Q: The target is a uracil-DNA glycosylase-like domain-containing protein from Bacteroidota.

Target: MNRITLKPFVRENLDILFVGLNPAVISNQKGHYFSVKQSFWNQLYKSGLILKEVDKEYADECIFGDTVFNINQRNFGITDLVTNIANSNSTEVTPTINDCIQLERTILEYKPKVAIILHSKVLKIFIHKHLGLKKKYFSNCGNMGQLLRNSDTTFFNIAFPHGNAIPDAAKIERYKEVKEFILK

Starting nanobody, numbered sequentially: EVQLVESGGGVVQPGGSLRLSCAASGFTFSKDAMYWYRQAAGIERELIAYIFPGGLTNYVDSVKGRFTISRDNSENTMYLQMNSLRAEDTGLYYCARREDLRGANPRKPSAMDHWGQGTLVTVSS

A model of the two together, with the target as the first chain:
């Protein structure tokens, strides 16, 4: 098995950590997060989380590898629940217990202010099953509160940028709620 | 082996112009952000401008409007056009490259993985 070329943008003092399911095949081949479709970047721009329109081909370097185009130079990062498998079909991605343990450790270690869950399978497997929560959260539900003991990280769920029935406007509104949260 | 070679430095009068070049080799130039730093005598290197692979640029306030960064991916070369030069622009000018974007703030020299040897710019009458 060949090494995945997408490296997480994870570090201290993140205001937002975006959490996807796994790298898509074409994004992994290009070496850039969200490099296939413009929708994610457009949603961040229209929400005001980022201050400029950015081209999908290299946007992750501008937005996750730097802060200059982010609202108030806030610090954004990204990782996936499954970091070792590139696959564009989420039904073929089966997260393991170790994947969930590693994601939880990452959040506890780096302590982002907000963690945004971008995929319904991450919501199901990491949030509901791994964390064992009684409450069930629905897709694009927004603020889920603080879900980890000994952590101040606030979790949000925002629907994946494309490929579902949830309108762009509804996703943008959830990003505006995150913006208001991190700026307070 | 990554190599960054600066050129185009020299002596100019205040108000003059210079164009610096950074020739790059040993990596895929078109996929990397590239950085200009400068260092005056007795002072830590400071970031002055940088350019992302897609062409977006950023400048520190002291050079904004006077300096223009650009790149030519077909020639693996980054440029810095410096206009309206002032005495305080005197120093060694370095190009730099960042390999790992997960690391420290790019405004700090410690974030850079590779450096050129520098080209001297002297602004004096």
């Amino acid at each position: 098995m060949n090494r995945i070329t997408l490296k997480p943008f994870v570090r201290e003092n993140l205001d937002i950590l975006f959490v996807g399911l796994n790298p898509a095949v074409i994004s992994n081949q290009k070496g850039h997060y969200f490099s296939v479709k413009q929708s994610f970047w457009n949603q961040l721009y229209k929400s005001g989380l980022i201050l400029k329109e950015v081209d999908k081909e290299y946007a992750d370097e501008c937005i996750f590898g730097d802060t200059v185009f982010n609202i108030n130079q806030r610090n954004f990062g990204i990782t996936d629940l499954v970091t070792n498998i590139a696959n564009s079909n989420s039904t073929e991605v089966t997260p393991t217990i170790n994947d969930c343990i590693q994601l939880e450790r990452t959040i506890l270690e780096y302590k982002p202010k907000v963690a945004i869950i971008l995929h319904s399978k991450v919501l199901k497997i990491f949030i509901h099953k791994h964390l064992g929560l009684k409450k069930k959260y629905f897709s694009n539900c927004g603020n889920m509160g603080q879900l980890l003991r000994n952590s101040d990280t606030t979790f949000f769920n925002i629907a994946f940028p494309h490929g579902n029935a949830i309108p762009d406007a509804a996703k943008i509104e959830r990003y505006k709620e995150v913006k208001e949260f991190i700026l307070k | 082996e990554v190599q960054l070679v600066e050129s185009g430095g020299g002596v100019v009068q205040p108000g003059g112009s210079l164009r610096l070049s950074c020739a790059a080799s040993g990596f895929t130039f078109s996929k990397d952000a590239m950085y200009w730093y400068r260092q005056a005598a007795g002072i830590e290197r400071e970031l002055i401008a940088y350019i992302f692979p897609g062409g977006l640029t950023n400048y520190v306030d002291s050079v904004k409007g006077r300096f223009t960064i650009s790149r030519d991916n077909s020639e693996n070369t980054m440029y810095l056009q410096m206009n309206s030069l002032r005495a305080e622009d005197t120093g060694l000018y370095y190009c730099a490259r960042r390999e790992d974007l997960r690391g420290a703030n790019p405004r700090k020299p410690s974030a850079m993985d590779h450096w050129g040897q520098g080209t001297l710019v002297t602004v004096s009458s």

A: All structures and binding changes here are computational predictions, not observations.

Q: Is the nanobody's L56K variant expected to bind the target worse?

A: Yes, worse, so the starting sequence remains the working design. L56 in CDR2 rests against target F69, while the variant has no reliable pose. A charged lysine probably suits that aromatic surface less well than leucine.

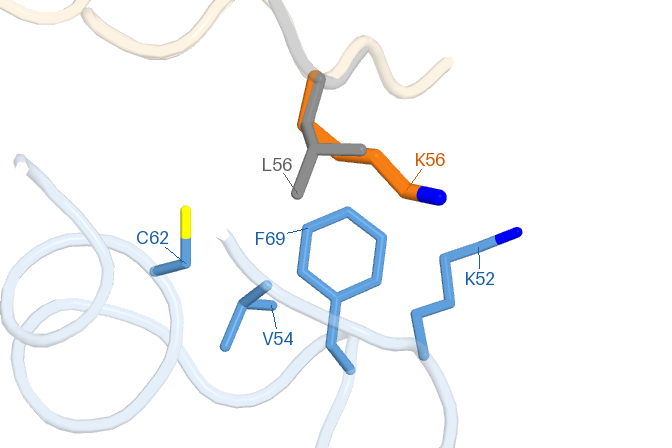
L56K overlaid on the earlier pose, with the old side chain gray, the new one orange and target K52, V54, C62 and F69 blue. Throughout, dashed lines are the polar contacts of just the one model drawn; only those that persist from model to model count as bonds in the text.

Q: Should F52M be considered a gain-of-binding variant?

A: No, it is predicted to lose binding. The CDR2 ring lies against target E61, C62, D66 and F69, and with methionine the placement becomes uncertain. A flexible chain may be a poor substitute for that broad, flat face.

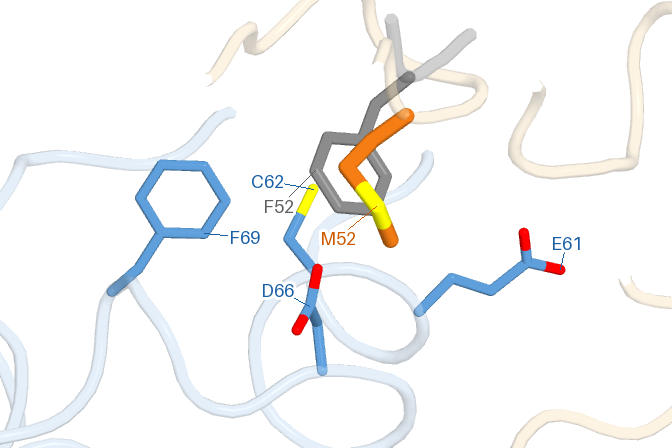
F52M beside target E61, C62, D66 and F69.

Q: Is K31R worth making?

A: Not for binding, which is expected to stay about the same, so K31 stays. This CDR1 lysine grazes target K30, Y58 and E61. Arginine adds a hydrogen bond to the backbone of target K30, without evident benefit.

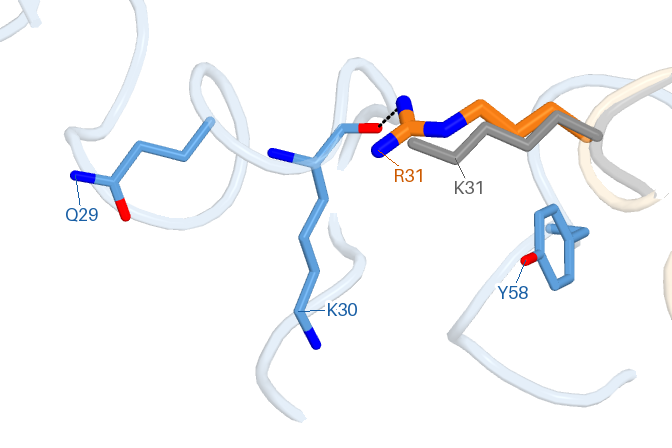
K31R near target Q29, K30 and Y58.

Q: Is G54A/N58R/P106V going to bind worse?

A: Yes, by prediction. In CDR2, G54 skims target Y58 and N58 sits against target V68, while P106 in CDR3 meets target D66. The variant cannot be placed confidently, and no single change can be blamed.

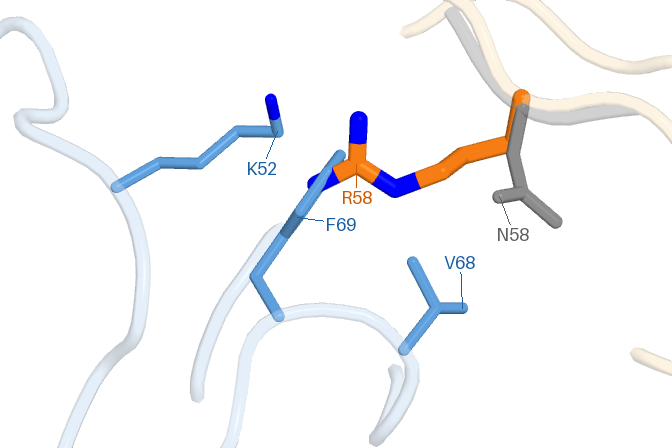
N58R overlaid on the earlier pose, with target K52, V68 and F69.

Q: Does R107I count as a gain in binding?

A: No, predicted binding falls. R107 in CDR3 forms a salt bridge with target D66. Isoleucine cannot pair with that negative charge, which may be why no convincing pose emerges.

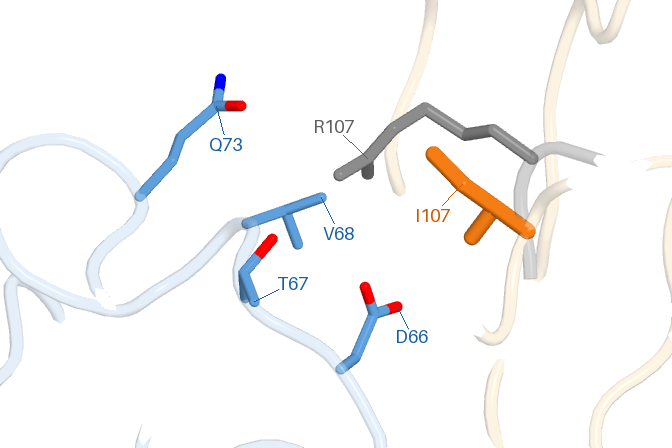
R107I with target D66, T67, V68 and Q73.

Q: How about R102I, is that worthwhile?

A: Probably not; binding is predicted to weaken. R102 in CDR3 lies along target K7 and P8, whereas the variant's position is unclear. A shorter, branched side chain may lack the reach needed there.

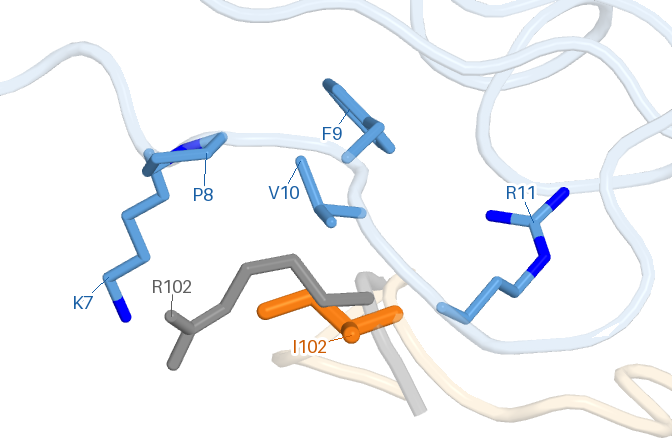
R102I beside target K7, P8, F9, V10 and R11.

Q: Will F52L bind worse?

A: Yes, it is modelled as worse. Phenylalanine's packing against target E61, C62, D66 and F69 gives way to an uncertain pose. Since both leucine and methionine fall short, the aromatic shape seems to matter beyond hydrophobicity.

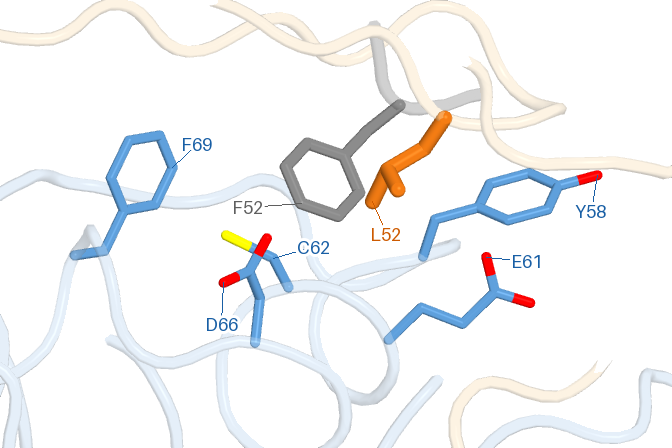
F52L among target Y58, E61, C62, D66 and F69.

Q: Is R102V/P106T/R107N a gain-of-binding variant?

A: No, a loss is expected, and the working design is still the original. These CDR3 changes replace the residue lying on target K7 and P8 and two that engage target D66, leaving no dependable pose. Losing the salt bridge plausibly contributes, though this step cannot separate the effects.

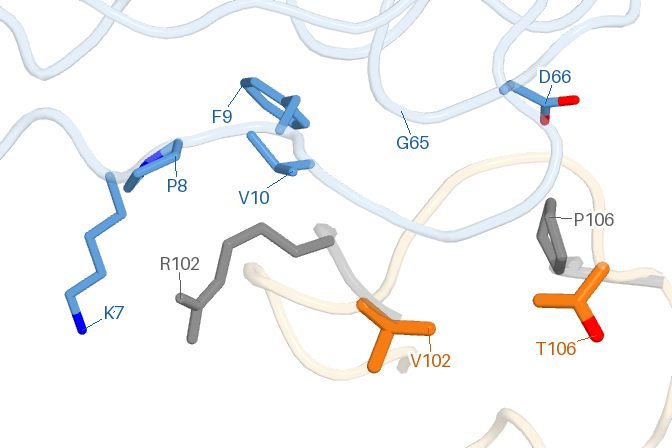
R102V/P106T with target K7, P8, F9, V10, G65 and D66.

Q: Would P53S be worth it?

A: Probably, yes. A gain in binding is predicted, and it joins the working design. P53 in CDR2 leans on target Y58, while serine hydrogen-bonds to target E61 through both side chain and backbone. Proline has neither a hydroxyl nor a backbone NH, so these new donors likely suit the acidic glutamate.

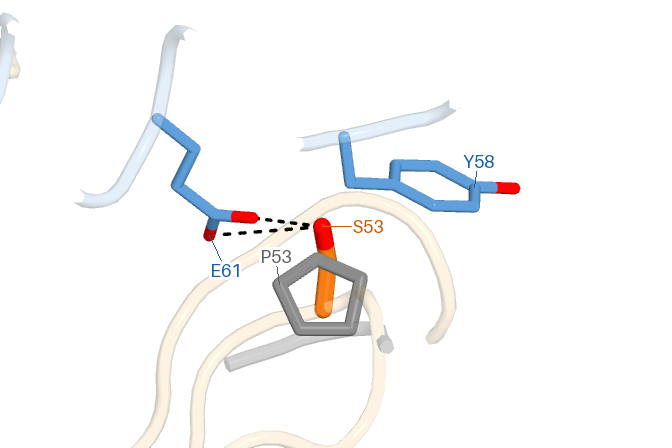
P53S next to target Y58 and E61.

Q: Is S53L going to weaken binding?

A: Yes, it is predicted to be far worse, so serine stays. The hydrogen bonds to target E61 give way to an unreliable pose. Leucine keeps a backbone NH but has no hydroxyl, and its bulk may crowd the site.

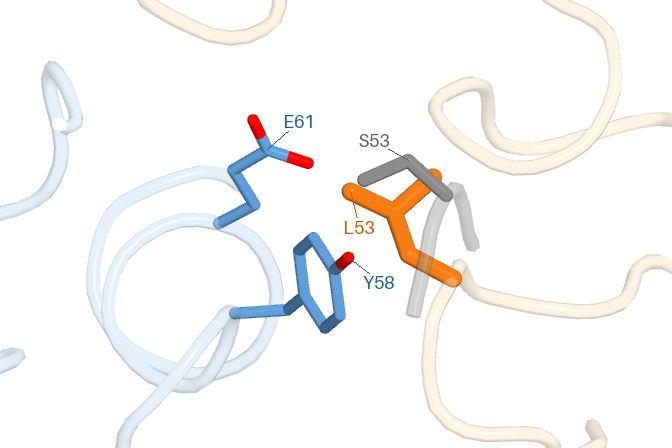
S53L next to target Y58 and E61.

Q: Should R98K/L101G/R107P be counted as a gain?

A: No, computed binding drops sharply. In the working design's CDR3, R98 hydrogen-bonds to the backbone of target G65, and L101 sits against target F9 and E61. R107 pairs with target D66 and now also hydrogen-bonds to target T67 and Q73. The variant has no trustworthy pose, perhaps because several anchors go at once.

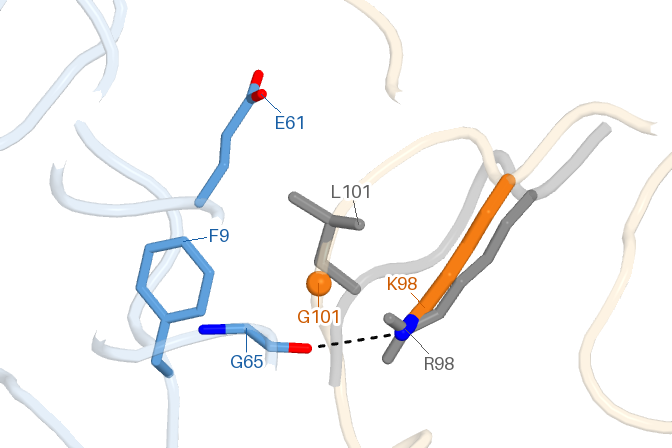
R98K/L101G with target F9, E61 and G65.

Q: Is R98P on its own worth making?

A: Probably not; binding is predicted to fall, so R98 is kept. Arginine reaches the backbone of target G65, while proline makes no lasting target contact. The missing hydrogen bond is a likely cause.

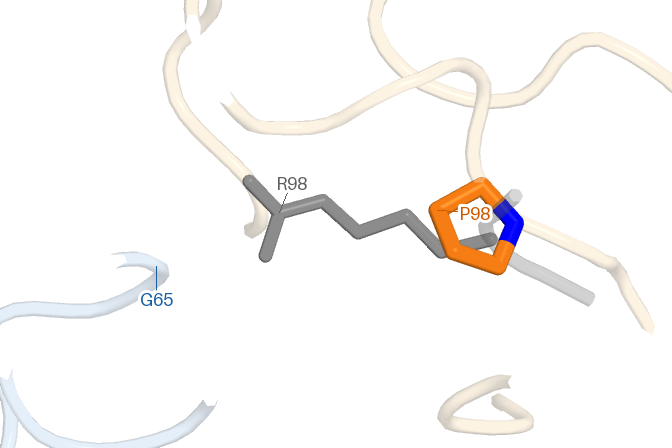
R98P with target G65.

Q: Will E99K/L101P/R102Y bind worse?

A: No, better by prediction, and all three CDR3 changes enter the working design. Position 99 has no persistent target contact before or after. L101's packing against target F9 and E61 becomes a light touch of proline on target F9 and G65. R102 by now only brushes target P8, V10 and R11, whereas tyrosine settles against target K7 and F9 and makes a backbone hydrogen bond to target R11. Its ring may suit that patch, but the gain belongs to the three together.

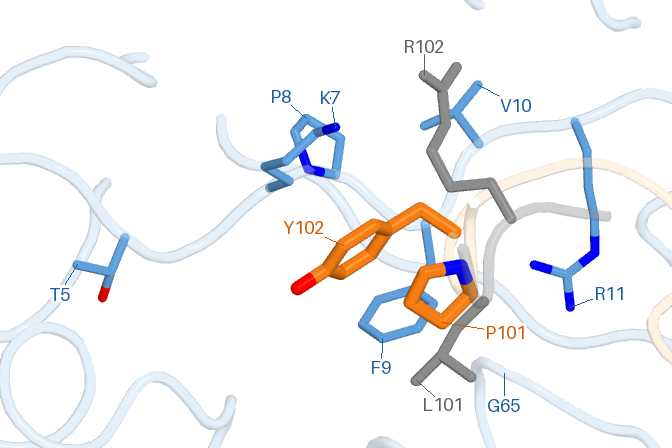
L101P/R102Y near target K7, P8, F9, V10, R11 and G65.

Q: Should D32Y be considered a gain-of-binding variant?

A: Yes, a large gain is predicted, and it is carried forward. Both aspartate and tyrosine at this CDR1 position only graze target E61. Elsewhere, binder P101 closes onto target F9, while backbone hydrogen bonds from binder A33 to target E61 and binder Y102 to target R11 disappear. These contacts do not explain so large a gain, though removing a negative charge near target E61 might help.

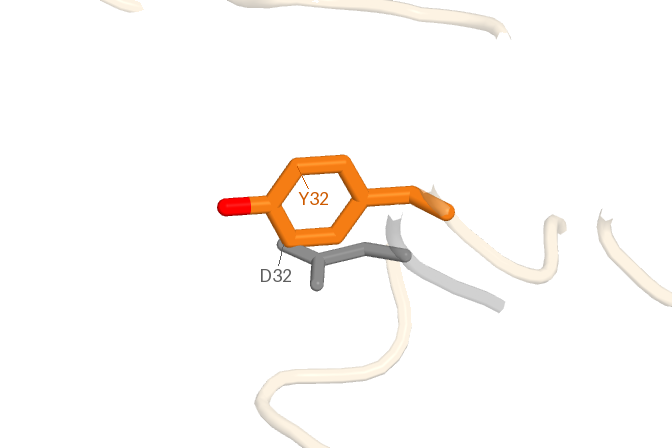
D32Y, with no target residue close enough to be drawn.

Q: What about Y50N/F52M/R98S, is it worth it?

A: Probably not; binding is predicted to fall steeply, and the working design stands. Y50 in CDR2 presses against target D66 and hydrogen-bonds to it. F52 covers target E61, C62, D66, V68 and F69, and R98 holds the backbone of target G65. No credible pose remains. Earlier steps suggest that positions 52 and 98 both matter, but Y50's share is unknown.

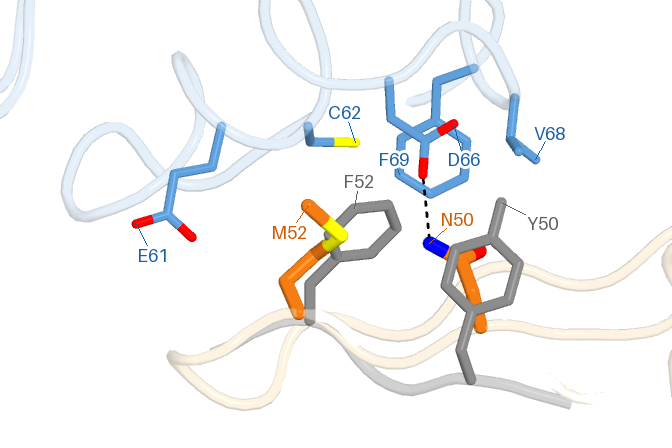
Y50N/F52M with target E61, C62, D66, V68 and F69.

Q: Which design comes out best overall?

A: The one carrying D32Y/P53S/E99K/L101P/R102Y. It is predicted to bind far better than the start, with a confidently modelled interface.

Final sequence: EVQLVESGGGVVQPGGSLRLSCAASGFTFSKYAMYWYRQAAGIERELIAYIFSGGLTNYVDSVKGRFTISRDNSENTMYLQMNSLRAEDTGLYYCARRKDPYGANPRKPSAMDHWGQGTLVTVSS

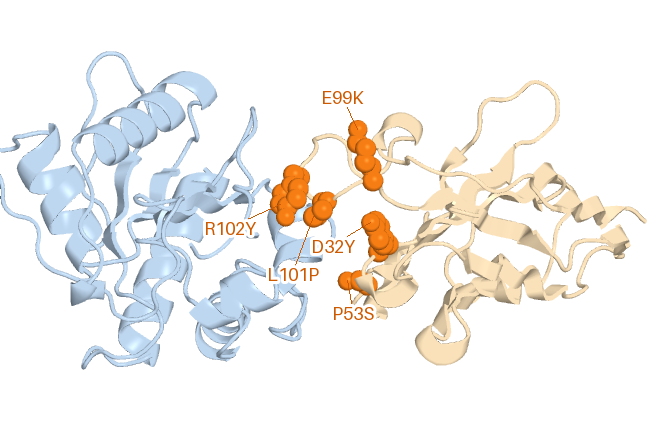
The final complex, with the target pale blue, the binder pale orange and side chains that differ from the start as orange spheres.

Q: What does this target want from a binder?

A: The predictions favor hydrogen-bond donors and positive charge facing its acidic residues: a small serine at binder position 53 for target E61, and Y50 and R107 for target D66. They also favor aromatic F52 across the central patch, hydrophobic L56 on target F69, and R98 reaching the backbone of target G65. Tyrosine is strongly preferred to aspartate at binder position 32, for unclear reasons. K99, P101 and Y102 are favored as a set, with the latter two against target F9.

They argue against methionine or leucine at binder position 52, leucine or proline at 53, lysine at 56, isoleucine at 102, and giving up the arginines at 98 and 107.